The binder, an antibody Fv, covered a mostly helical surface of a carrier domain-containing protein from Pseudomonadota. A hydrophobic patch lay at its centre, with charged loops along one edge. All structures and outcomes here are predictions, unsupported by any binding measurement.

Target: MQLNFENLRPQIAKALDIDPADLEPTTILSGNEKWDSFAVLSVVALVTEHTGKQLTLPDVAKLGAVSDLVGLVQKLKGN

Starting design: VH: EVQLVQSGAEVKKPGSSVKVSCKASGYTFTSHIMHWVRQAPGQGLEWIGYIRPKNGNTKYAQKFQGRVTLTSDKSTSTAYMELSSLRSEDTAVYYCARLDPKTLGLDVWGQGTTVTVSS VL: DIQMTQSPSSLSASVGDRVTITCRASEHGDYYLSWYQQKPGKVPKLLIYNVDSLEEGVPSRFSGSGSGTDFTLTISSLQPEDVATYYCQHTLNLILTFGQGTRLEIK

In silico complex, binder last:
Amino acid sequence: MQLNFENLRPQIAKALDIDPADLEPTTILSGNEKWDSFAVLSVVALVTEHTGKQLTLPDVAKLGAVSDLVGLVQKLKGN
Amino acid sequence: EVQLVQSGAEVKKPGSSVKVSCKASGYTFTSHIMHWVRQAPGQGLEWIGYIRPKNGNTKYAQKFQGRVTLTSDKSTSTAYMELSSLRSEDTAVYYCARLDPKTLGLDVWGQGTTVTVSS
Amino acid sequence: DIQMTQSPSSLSASVGDRVTITCRASEHGDYYLSWYQQKPGKVPKLLIYNVDSLEEGVPSRFSGSGSGTDFTLTISSLQPEDVATYYCQHTLNLILTFGQGTRLEIK
Repeated sequence: MQLNFENLRPQIAKALDIDPADLEPTTILSGNEKWDSFAVLSVVALVTEHTGKQLTLPDVAKLGAVSDLVGLVQKLKGN
Repeated sequence: EVQLVQSGAEVKKPGSSVKVSCKASGYTFTSHIMHWVRQAPGQGLEWIGYIRPKNGNTKYAQKFQGRVTLTSDKSTSTAYMELSSLRSEDTAVYYCARLDPKTLGLDVWGQGTTVTVSS
Repeated sequence: DIQMTQSPSSLSASVGDRVTITCRASEHGDYYLSWYQQKPGKVPKLLIYNVDSLEEGVPSRFSGSGSGTDFTLTISSLQPEDVATYYCQHTLNLILTFGQGTRLEIK
């Protein structure tokens, strides 16, 4: 599976509890009221699932928008 | 100050149900998953399940599936655990504990609620 | 089911000793591993999160390490107030699993 926004959209939308169709690369993560501890944990689990690598807490803190998450997944997978 | 304050001790007969409350204060209730954990006398910590207060989603440990119900009330910042068909082995201290998004650990615990099941 | 096995189940050590407690997961672990301290008659307290990070207010004599399925809690110089039961806790697929606990006493 290609690790791009469209392929990650369903999982990211589920973490945020929003309709996948409403998810955009610019959708806010950190600072969004939907960014609860479930969303954080779900995103961390998603990254481990797709890359086999763990996010650091500083990496989580830098996730401002969905595009940041997608880029981080791609970076960790490609090394 | 962040606090989780639980309801008082309960003495129950086998076959009955118990509902324990956990009132949160000092933080935004919907920002944290609430976990429930129990500890039988002289035993270790046993995870029961969680509730996501934001939308009511739950997950239960397999052992408790069918007997436990987790709910919450956003308007009172209160989480609830109901355990039915009680048995003597359900005698334990029941804790609520929140999952911190910054540490991904259970950083705040309620004081515990002792539930005693005896005939 | 995921199993977390702690070693030893109990130990007794002298003030000033270096103490090591280990935790093994039955499946490939992740970095969500936490350690909790429960002093007699008290509620559990978060000690270490994310394998090796100290929770605020935790003394620097505590440290965590490990990866994969094997994790360690170390107390570099045991103090009398460290008498407690220590639990590791793993999260996988949003399911929490605790180790059975390690009871630490002073000789």

Numbering is sequential along each chain. Binder residues are marked VH or VL, and unmarked residues belong to the target.

At the start, the backbones of VH Ser31, VH Ile33 and VH Leu99 hydrogen-bonded to Ser37. VH Arg52 formed a salt bridge with Asp36, bonded to the Ala15 backbone and lay against Phe38. VH Leu104 and VL Leu94 helped cover Leu41.

## Variant 1: VH 54 and 101

VH lysine 54 to arginine with VH proline 101 to lysine came out ahead in the prediction and became the running best. VH Arg54 still lay against Lys34, despite their like charges, and added a salt bridge to Asp17. VH Lys101 kept the Ser37 contact and reached Asp36 and the Trp35 backbone. Either longer side chain may have suited this polar edge.

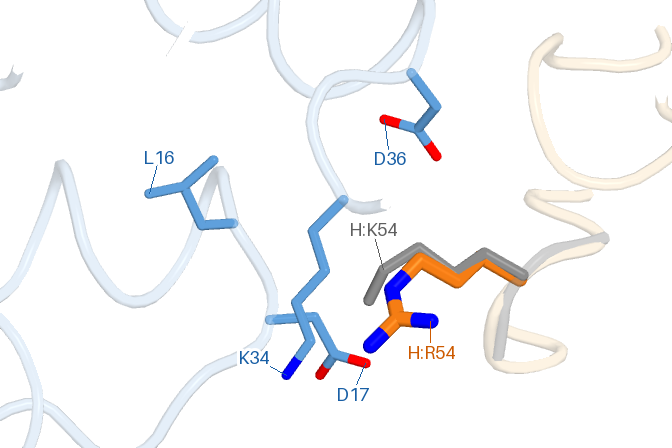
VH lysine 54 to arginine near Asp17, Lys34 and Asp36, with the old side chain gray, the new one orange and target residues blue. In every panel, a dashed line is a polar contact in that particular model; the description keeps to bonds found in a majority of the models.

## Variant 2: Three acidic residues

VH arginine 54 to glutamate, VH leucine 99 to glutamate and VL tyrosine 32 to aspartate were together expected to hurt greatly. VH Glu54 paired with Lys34 but sat near the like-charged Asp17. The other two mutations gave up packing against Leu41, the pose shifted, and backbone bonds to Ser37 disappeared. Carboxylates probably made poor cover for the hydrophobic patch.

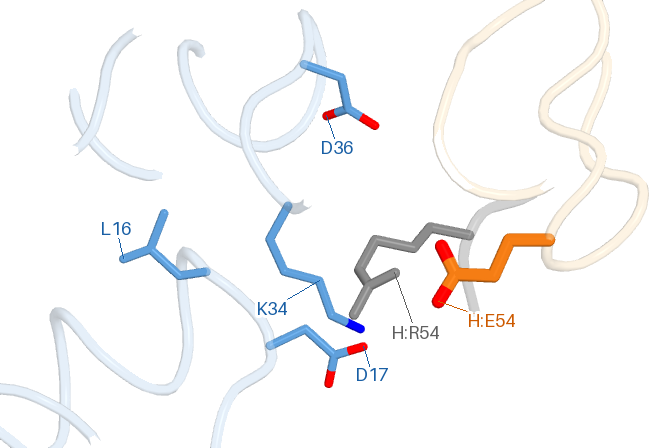
VH arginine 54 to glutamate beside Asp17 and Lys34.

## Variant 3: VH 33, VL 32 and 49

The prediction put VH isoleucine 33 to proline, VL tyrosine 32 to threonine and VL tyrosine 49 to phenylalanine far behind. VH Pro33, lacking an amide hydrogen, lost the backbone bond to Ser37, a plausible cost. VL Thr32 no longer reached Leu41 or Val44, while VL Phe49 kept its Leu57 contact.

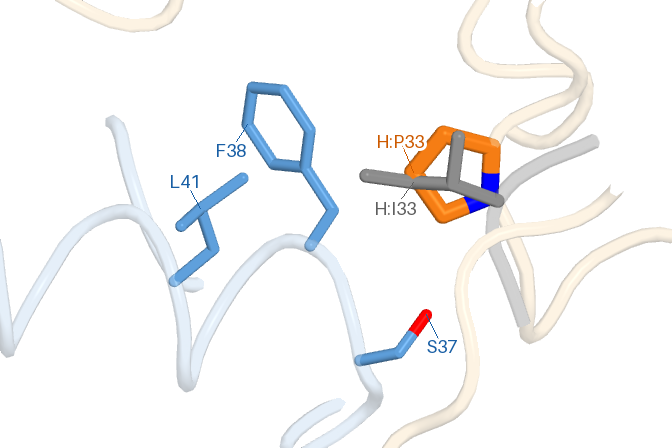
VH isoleucine 33 to proline near Ser37, Phe38 and Leu41.

## Variant 4: VH 33 and 52, VL 29 and 31

VH isoleucine 33 to serine, VH arginine 52 to serine, VL glycine 29 to aspartate and VL tyrosine 31 to leucine came out behind in the prediction. VH Ser33 kept its backbone bond but lost its packing. VH Ser52 released Ala15 and Asp36, which VH Arg54 took over, perhaps limiting the damage. Both new VL residues only grazed Gln54.

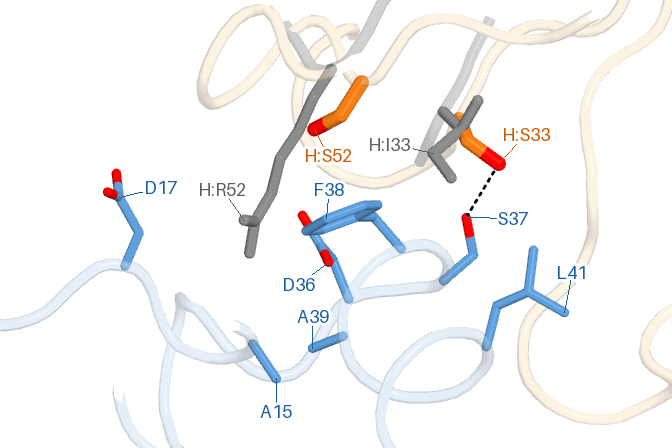
VH arginine 52 to serine and VH isoleucine 33 to serine, with Ala15, Asp36, Ser37 and Phe38.

## Variant 5: VL 50 and 91

Combining VL asparagine 50 to aspartate with VL threonine 91 to isoleucine left the prediction about level, and neither was kept. The positions still touched Leu57 and Leu41 respectively, so the more hydrophobic isoleucine had apparently found little extra surface to cover.

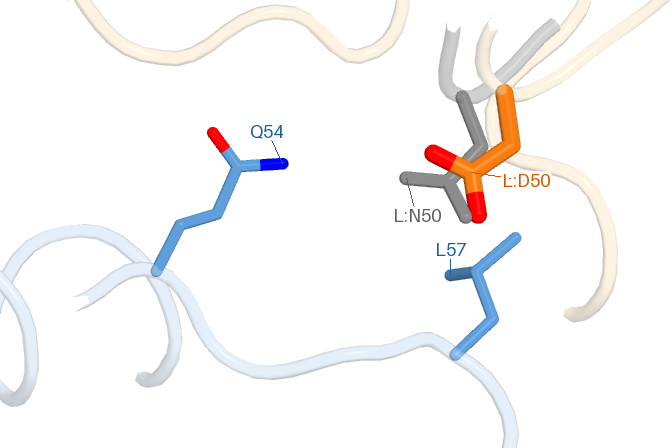
VL asparagine 50 to aspartate near Gln54 and Leu57.

## Variant 6: VH 52, VL 30 and 31

VH arginine 52 to asparagine, VL aspartate 30 to asparagine and VL tyrosine 31 to phenylalanine were expected to hurt badly. The binder could not be placed reliably, leaving the new contacts unknown. A short, neutral asparagine seemed unlikely to span Ala15, Asp36 and Phe38 as VH Arg52 had.

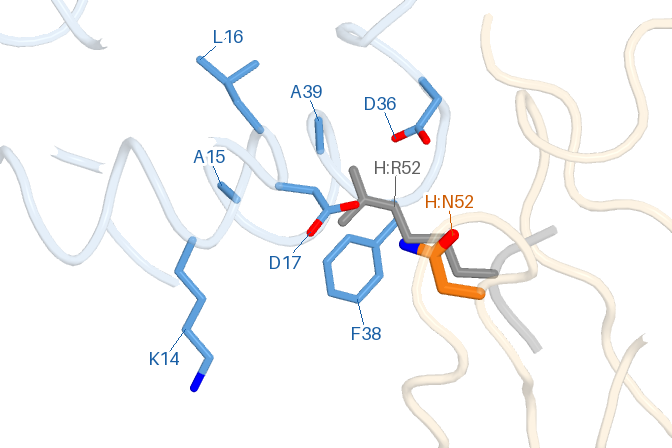
VH arginine 52 to asparagine, with Ala15, Asp36 and Phe38.

## Variant 7: VH 31, 54 and 101

With VH serine 31 to threonine, VH arginine 54 to histidine and VH lysine 101 to serine, the design fell far behind in the prediction. VH Thr31 preserved the Ser37 bond. VH His54 replaced the Asp17 salt bridge with a hydrogen bond, and VH Ser101 lost Trp35 and Asp36. These modest changes did not readily explain so large a drop.

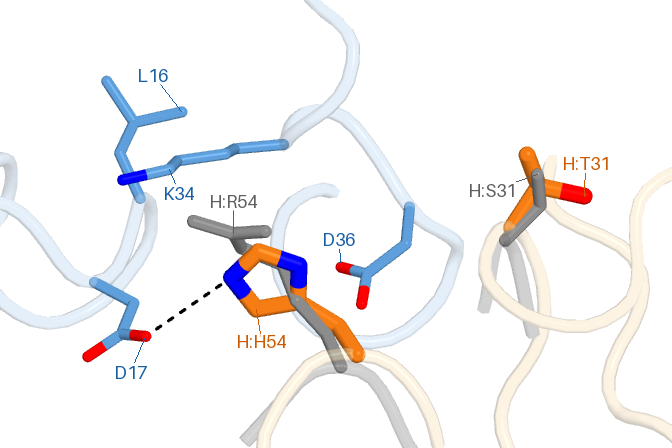
VH arginine 54 to histidine and VH serine 31 to threonine, with Asp17, Lys34 and Asp36.

## Variant 8: VH 54 and VL 29

VH arginine 54 to serine plus VL glycine 29 to proline made little predicted difference and was not carried forward. VH Ser54 traded the Asp17 and Lys34 contacts for a hydrogen bond to Asp36. VL Pro29 and VL Asp30 lost backbone bonds to Gln54. Those bonds and the Asp17 salt bridge therefore appeared dispensable or replaceable.

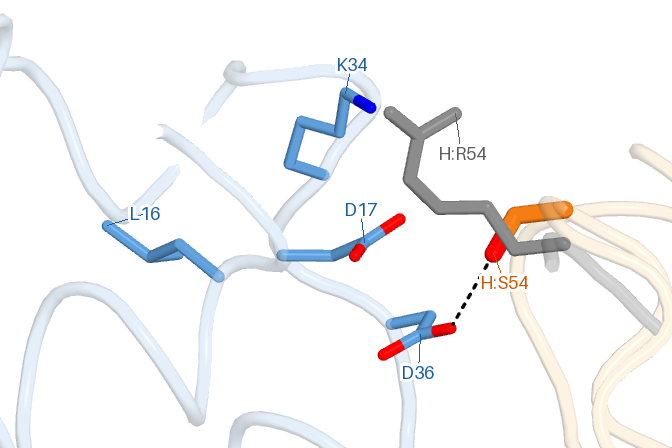
VH arginine 54 to serine near Asp17, Lys34 and Asp36.

## Variant 9: VH 52 and VL 31

The pairing of VH arginine 52 to lysine and VL tyrosine 31 to valine was expected to hurt considerably. VH Lys52 stayed on Phe38 but paired with Asp17, abandoning Asp36 and Ala15. VL Val31 exchanged packing along Gln54 to Thr56 for Val44 and a backbone bond to Gln54. Positive charge alone may not have replaced arginine's branched hydrogen-bonding group.

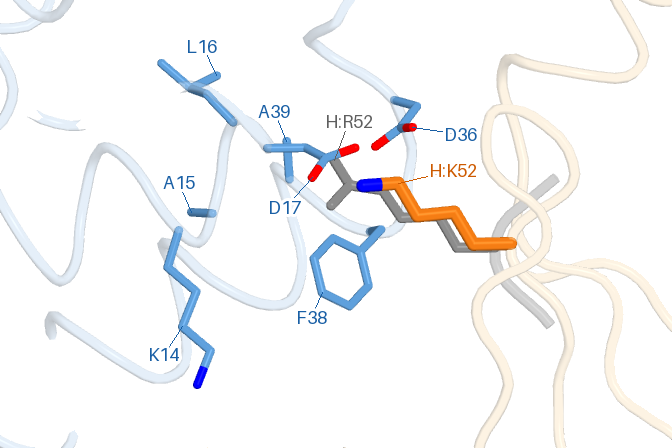
VH arginine 52 to lysine, with Ala15, Asp17, Asp36 and Phe38.

## Variant 10: VH 33 and 100

VH isoleucine 33 to aspartate with VH aspartate 100 to serine came out far behind in the prediction, without a dependable pose. VH Asp100 had only brushed Ser37, so suspicion fell more on placing a charge where VH Ile33 had met Phe38.

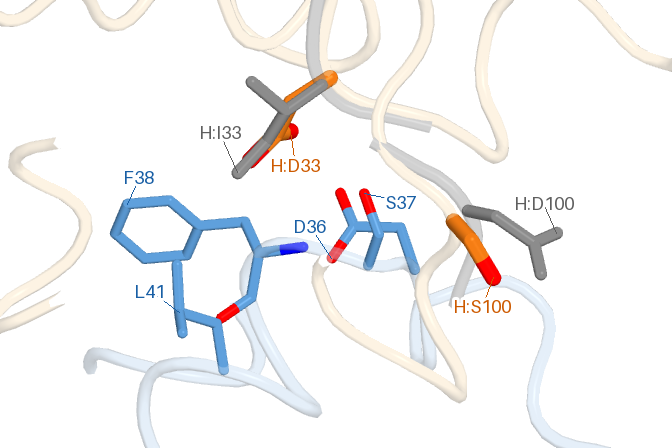
VH isoleucine 33 to aspartate and VH aspartate 100 to serine, laid onto the earlier design's pose near Ser37 and Phe38.

## Variant 11: VH 33, VL 30 and 32

Together, VH isoleucine 33 to proline, VL aspartate 30 to serine and VL tyrosine 32 to tryptophan were expected to hurt severely. The pose was uncertain. Proline again could not donate the Ser37 bond, and tryptophan may have crowded Leu41 and Val44.

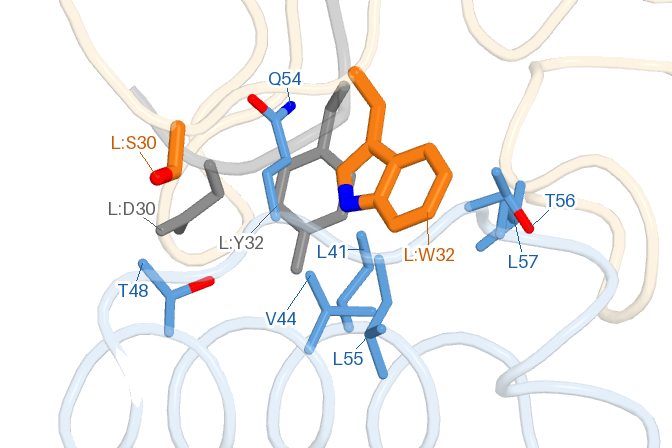
VL tyrosine 32 to tryptophan and VL aspartate 30 to serine, with Leu41, Val44 and Gln54.

## Variant 12: VH 54 and 55

VH arginine 54 to leucine and VH asparagine 55 to tyrosine landed far behind in the prediction. The new side chains rested against Lys34 and Asp17 respectively, but neither bonded to Asp17, and VH Arg52 lost its Ala15 bond. Covering a carboxylate while removing both its polar partners was probably costly.

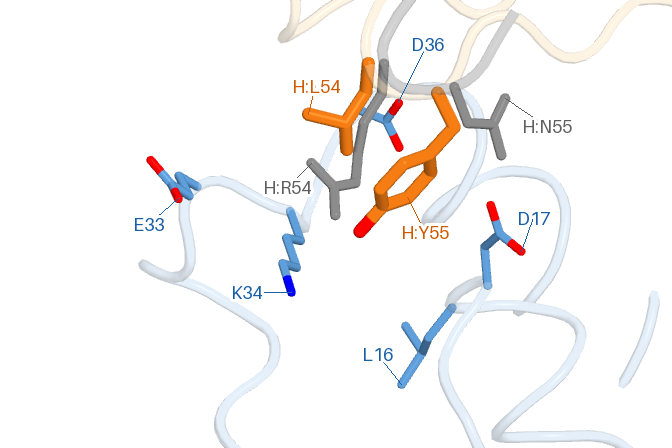
VH arginine 54 to leucine and VH asparagine 55 to tyrosine beside Asp17 and Lys34.

## Variant 13: VH 99, VL 31 and 94

The prediction placed VH leucine 99 to arginine, VL tyrosine 31 to serine and VL leucine 94 to serine far behind. No reliable pose emerged. Both leucines had covered Leu41, and charged or small polar replacements presumably suited it poorly. Serine also offered less surface than VL Tyr31 had laid along Gln54 to Thr56.

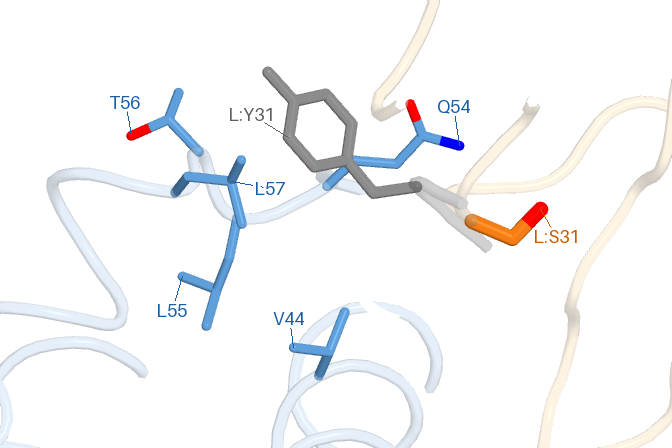
VL tyrosine 31 to serine, laid onto the earlier design's pose near Gln54, Leu55 and Thr56.

## Variant 14: VH 54 and 100, VL 96

VH arginine 54 to lysine, VH aspartate 100 to glycine and VL leucine 96 to phenylalanine were expected to hurt. VH Lys54 left Asp17 for the Glu33 backbone. VL Phe96 gained Leu41, but VL Tyr32 lost Val44. VH Gly100 still only skimmed Ser37, though it may have loosened its loop.

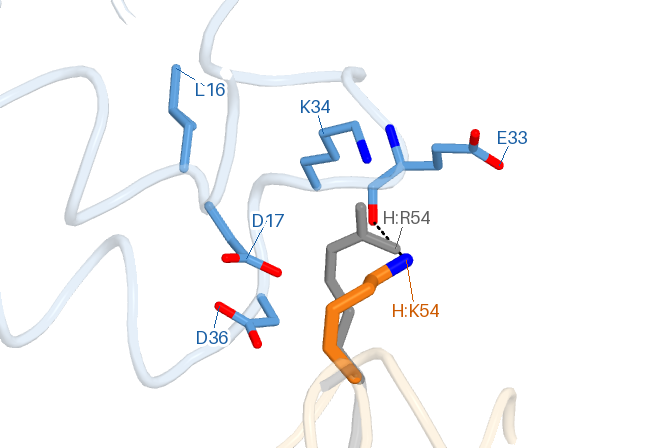
VH arginine 54 to lysine near Asp17, Glu33 and Lys34.

## Variant 15: VH 33 and 101, VL 32 and 50

VH isoleucine 33 to leucine, VH lysine 101 to proline, VL tyrosine 32 to glycine and VL asparagine 50 to aspartate were expected to help, and all entered the running best. VH Leu33 kept the Ser37 bond and Phe38 packing, while the restored VH Pro101 gave up Trp35 and Asp36. VL Asp50 added a bond to the Leu57 backbone.

VL Gly32 no longer covered Leu41 or Val44, but VL Tyr31 and VH Leu104 moved onto Val44, and the VL Asp30 backbone switched from Gln54 to Thr48. Removing the ring may have let its neighbours settle against the helix, although no mutation was tested alone.

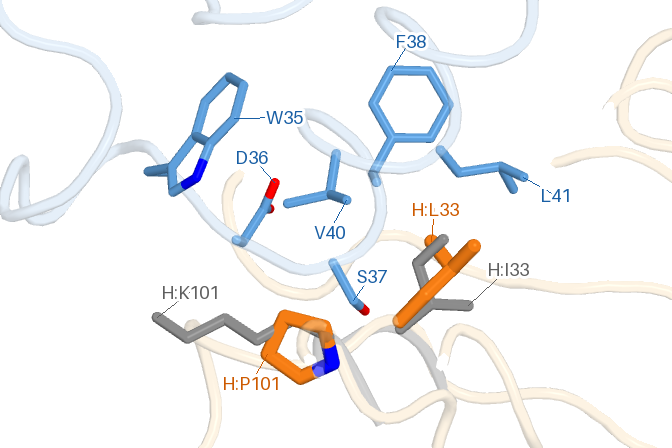
VH lysine 101 to proline and VH isoleucine 33 to leucine, with Trp35, Asp36, Ser37 and Phe38.

## Variant 16: VH 54 and VL 30

VH arginine 54 to lysine with VL aspartate 30 to leucine came out behind in the prediction. VH Lys54 gained a Leu16 backbone bond and an Asp17 salt bridge, which the arginine by now lacked. VL Leu30 gained Val44 but lost the Thr48 bond, and VH Leu104 slipped off Val44. Those losses along the helix may have outweighed the gains.

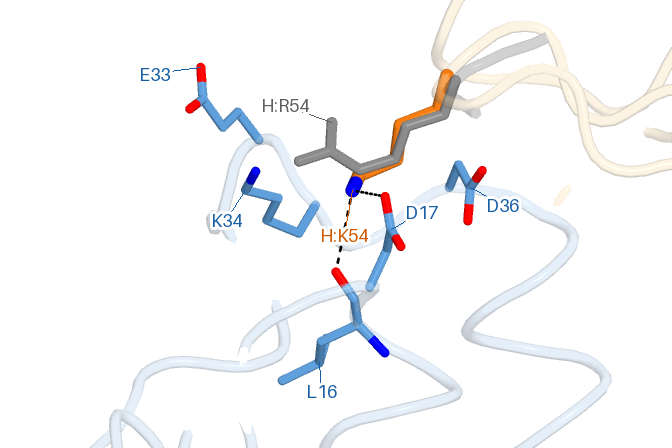
VH arginine 54 to lysine beside Leu16, Asp17 and Lys34.

## Variant 17: VL 30 and 50

The prediction hardly moved with VL aspartate 30 to glutamate and VL aspartate 50 to serine, so the running best stood. VL Glu30 preserved the Ala45 and Thr48 contacts. VL Ser50 largely let go of Leu57, suggesting that the hydrogen bond there had contributed little.

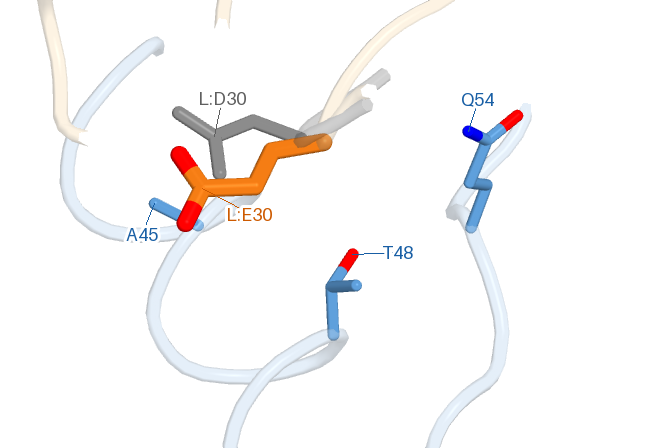
VL aspartate 30 to glutamate near Ala45, Thr48 and Gln54.

## Variant 18: VL 28, 50 and 94

VL histidine 28 to serine, VL aspartate 50 to phenylalanine and VL leucine 94 to phenylalanine came out ahead in the prediction and were kept. VL Phe94 retained Phe38 and Leu41 and extended to Ser42 and Ala45. VL Phe50 lay against Leu57 without the hydrogen bond, and VL Ser28 remained peripheral. Broader aromatic coverage plausibly helped, even though VH Leu99 lost Leu41 and VH Leu104 lost Leu57.

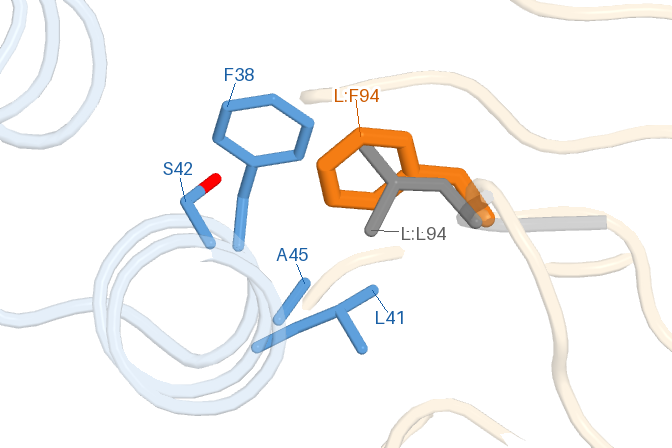
VL leucine 94 to phenylalanine, with Phe38, Leu41, Ser42 and Ala45.

## The resulting design

Variant 18 was the overall best, far ahead of the start in the prediction and with a confidently modelled interface. It carried VH Arg54 from variant 1, VH Leu33 and VL Gly32 from variant 15, and its own VL Ser28, VL Phe50 and VL Phe94.

Final design: VH: EVQLVQSGAEVKKPGSSVKVSCKASGYTFTSHLMHWVRQAPGQGLEWIGYIRPRNGNTKYAQKFQGRVTLTSDKSTSTAYMELSSLRSEDTAVYYCARLDPKTLGLDVWGQGTTVTVSS VL: DIQMTQSPSSLSASVGDRVTITCRASESGDYGLSWYQQKPGKVPKLLIYFVDSLEEGVPSRFSGSGSGTDFTLTISSLQPEDVATYYCQHTLNFILTFGQGTRLEIK

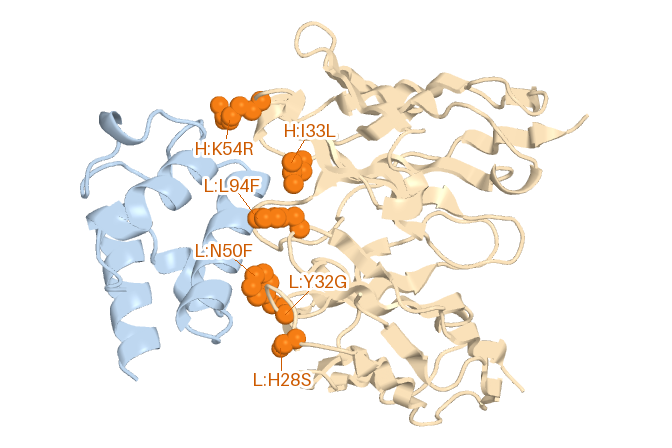
The final complex, with the target pale blue, the binder pale orange and side chains differing from the start as orange spheres.

## What the predictions favored

Because mutations always came in groups, these preferences are inferences. At the polar edge, the predictions favored backbone bonds to Ser37 from VH 31, 33 and 99, with isoleucine or leucine at VH 33 against Phe38. They favored arginine at VH 52, linking Ala15, Asp36 and Phe38, and a polar partner for Asp17 such as VH Asn55. VH 54 accommodated arginine or serine.

Across Phe38, Leu41, Val44 and Ala45, they favored hydrophobic and aromatic cover from VH Leu104, VL Tyr31 and VL Phe94, alongside glycine at VL 32. Aspartate or glutamate at VL 30 preserved the backbone bond to Thr48, while VL 50, beside Leu57, was permissive.

The combinations to avoid included proline or polar residues at VH 33, replacements for VH Arg52 or VL Tyr31, charge at VH 99, and hydrophobic residues at both VH 54 and VH 55.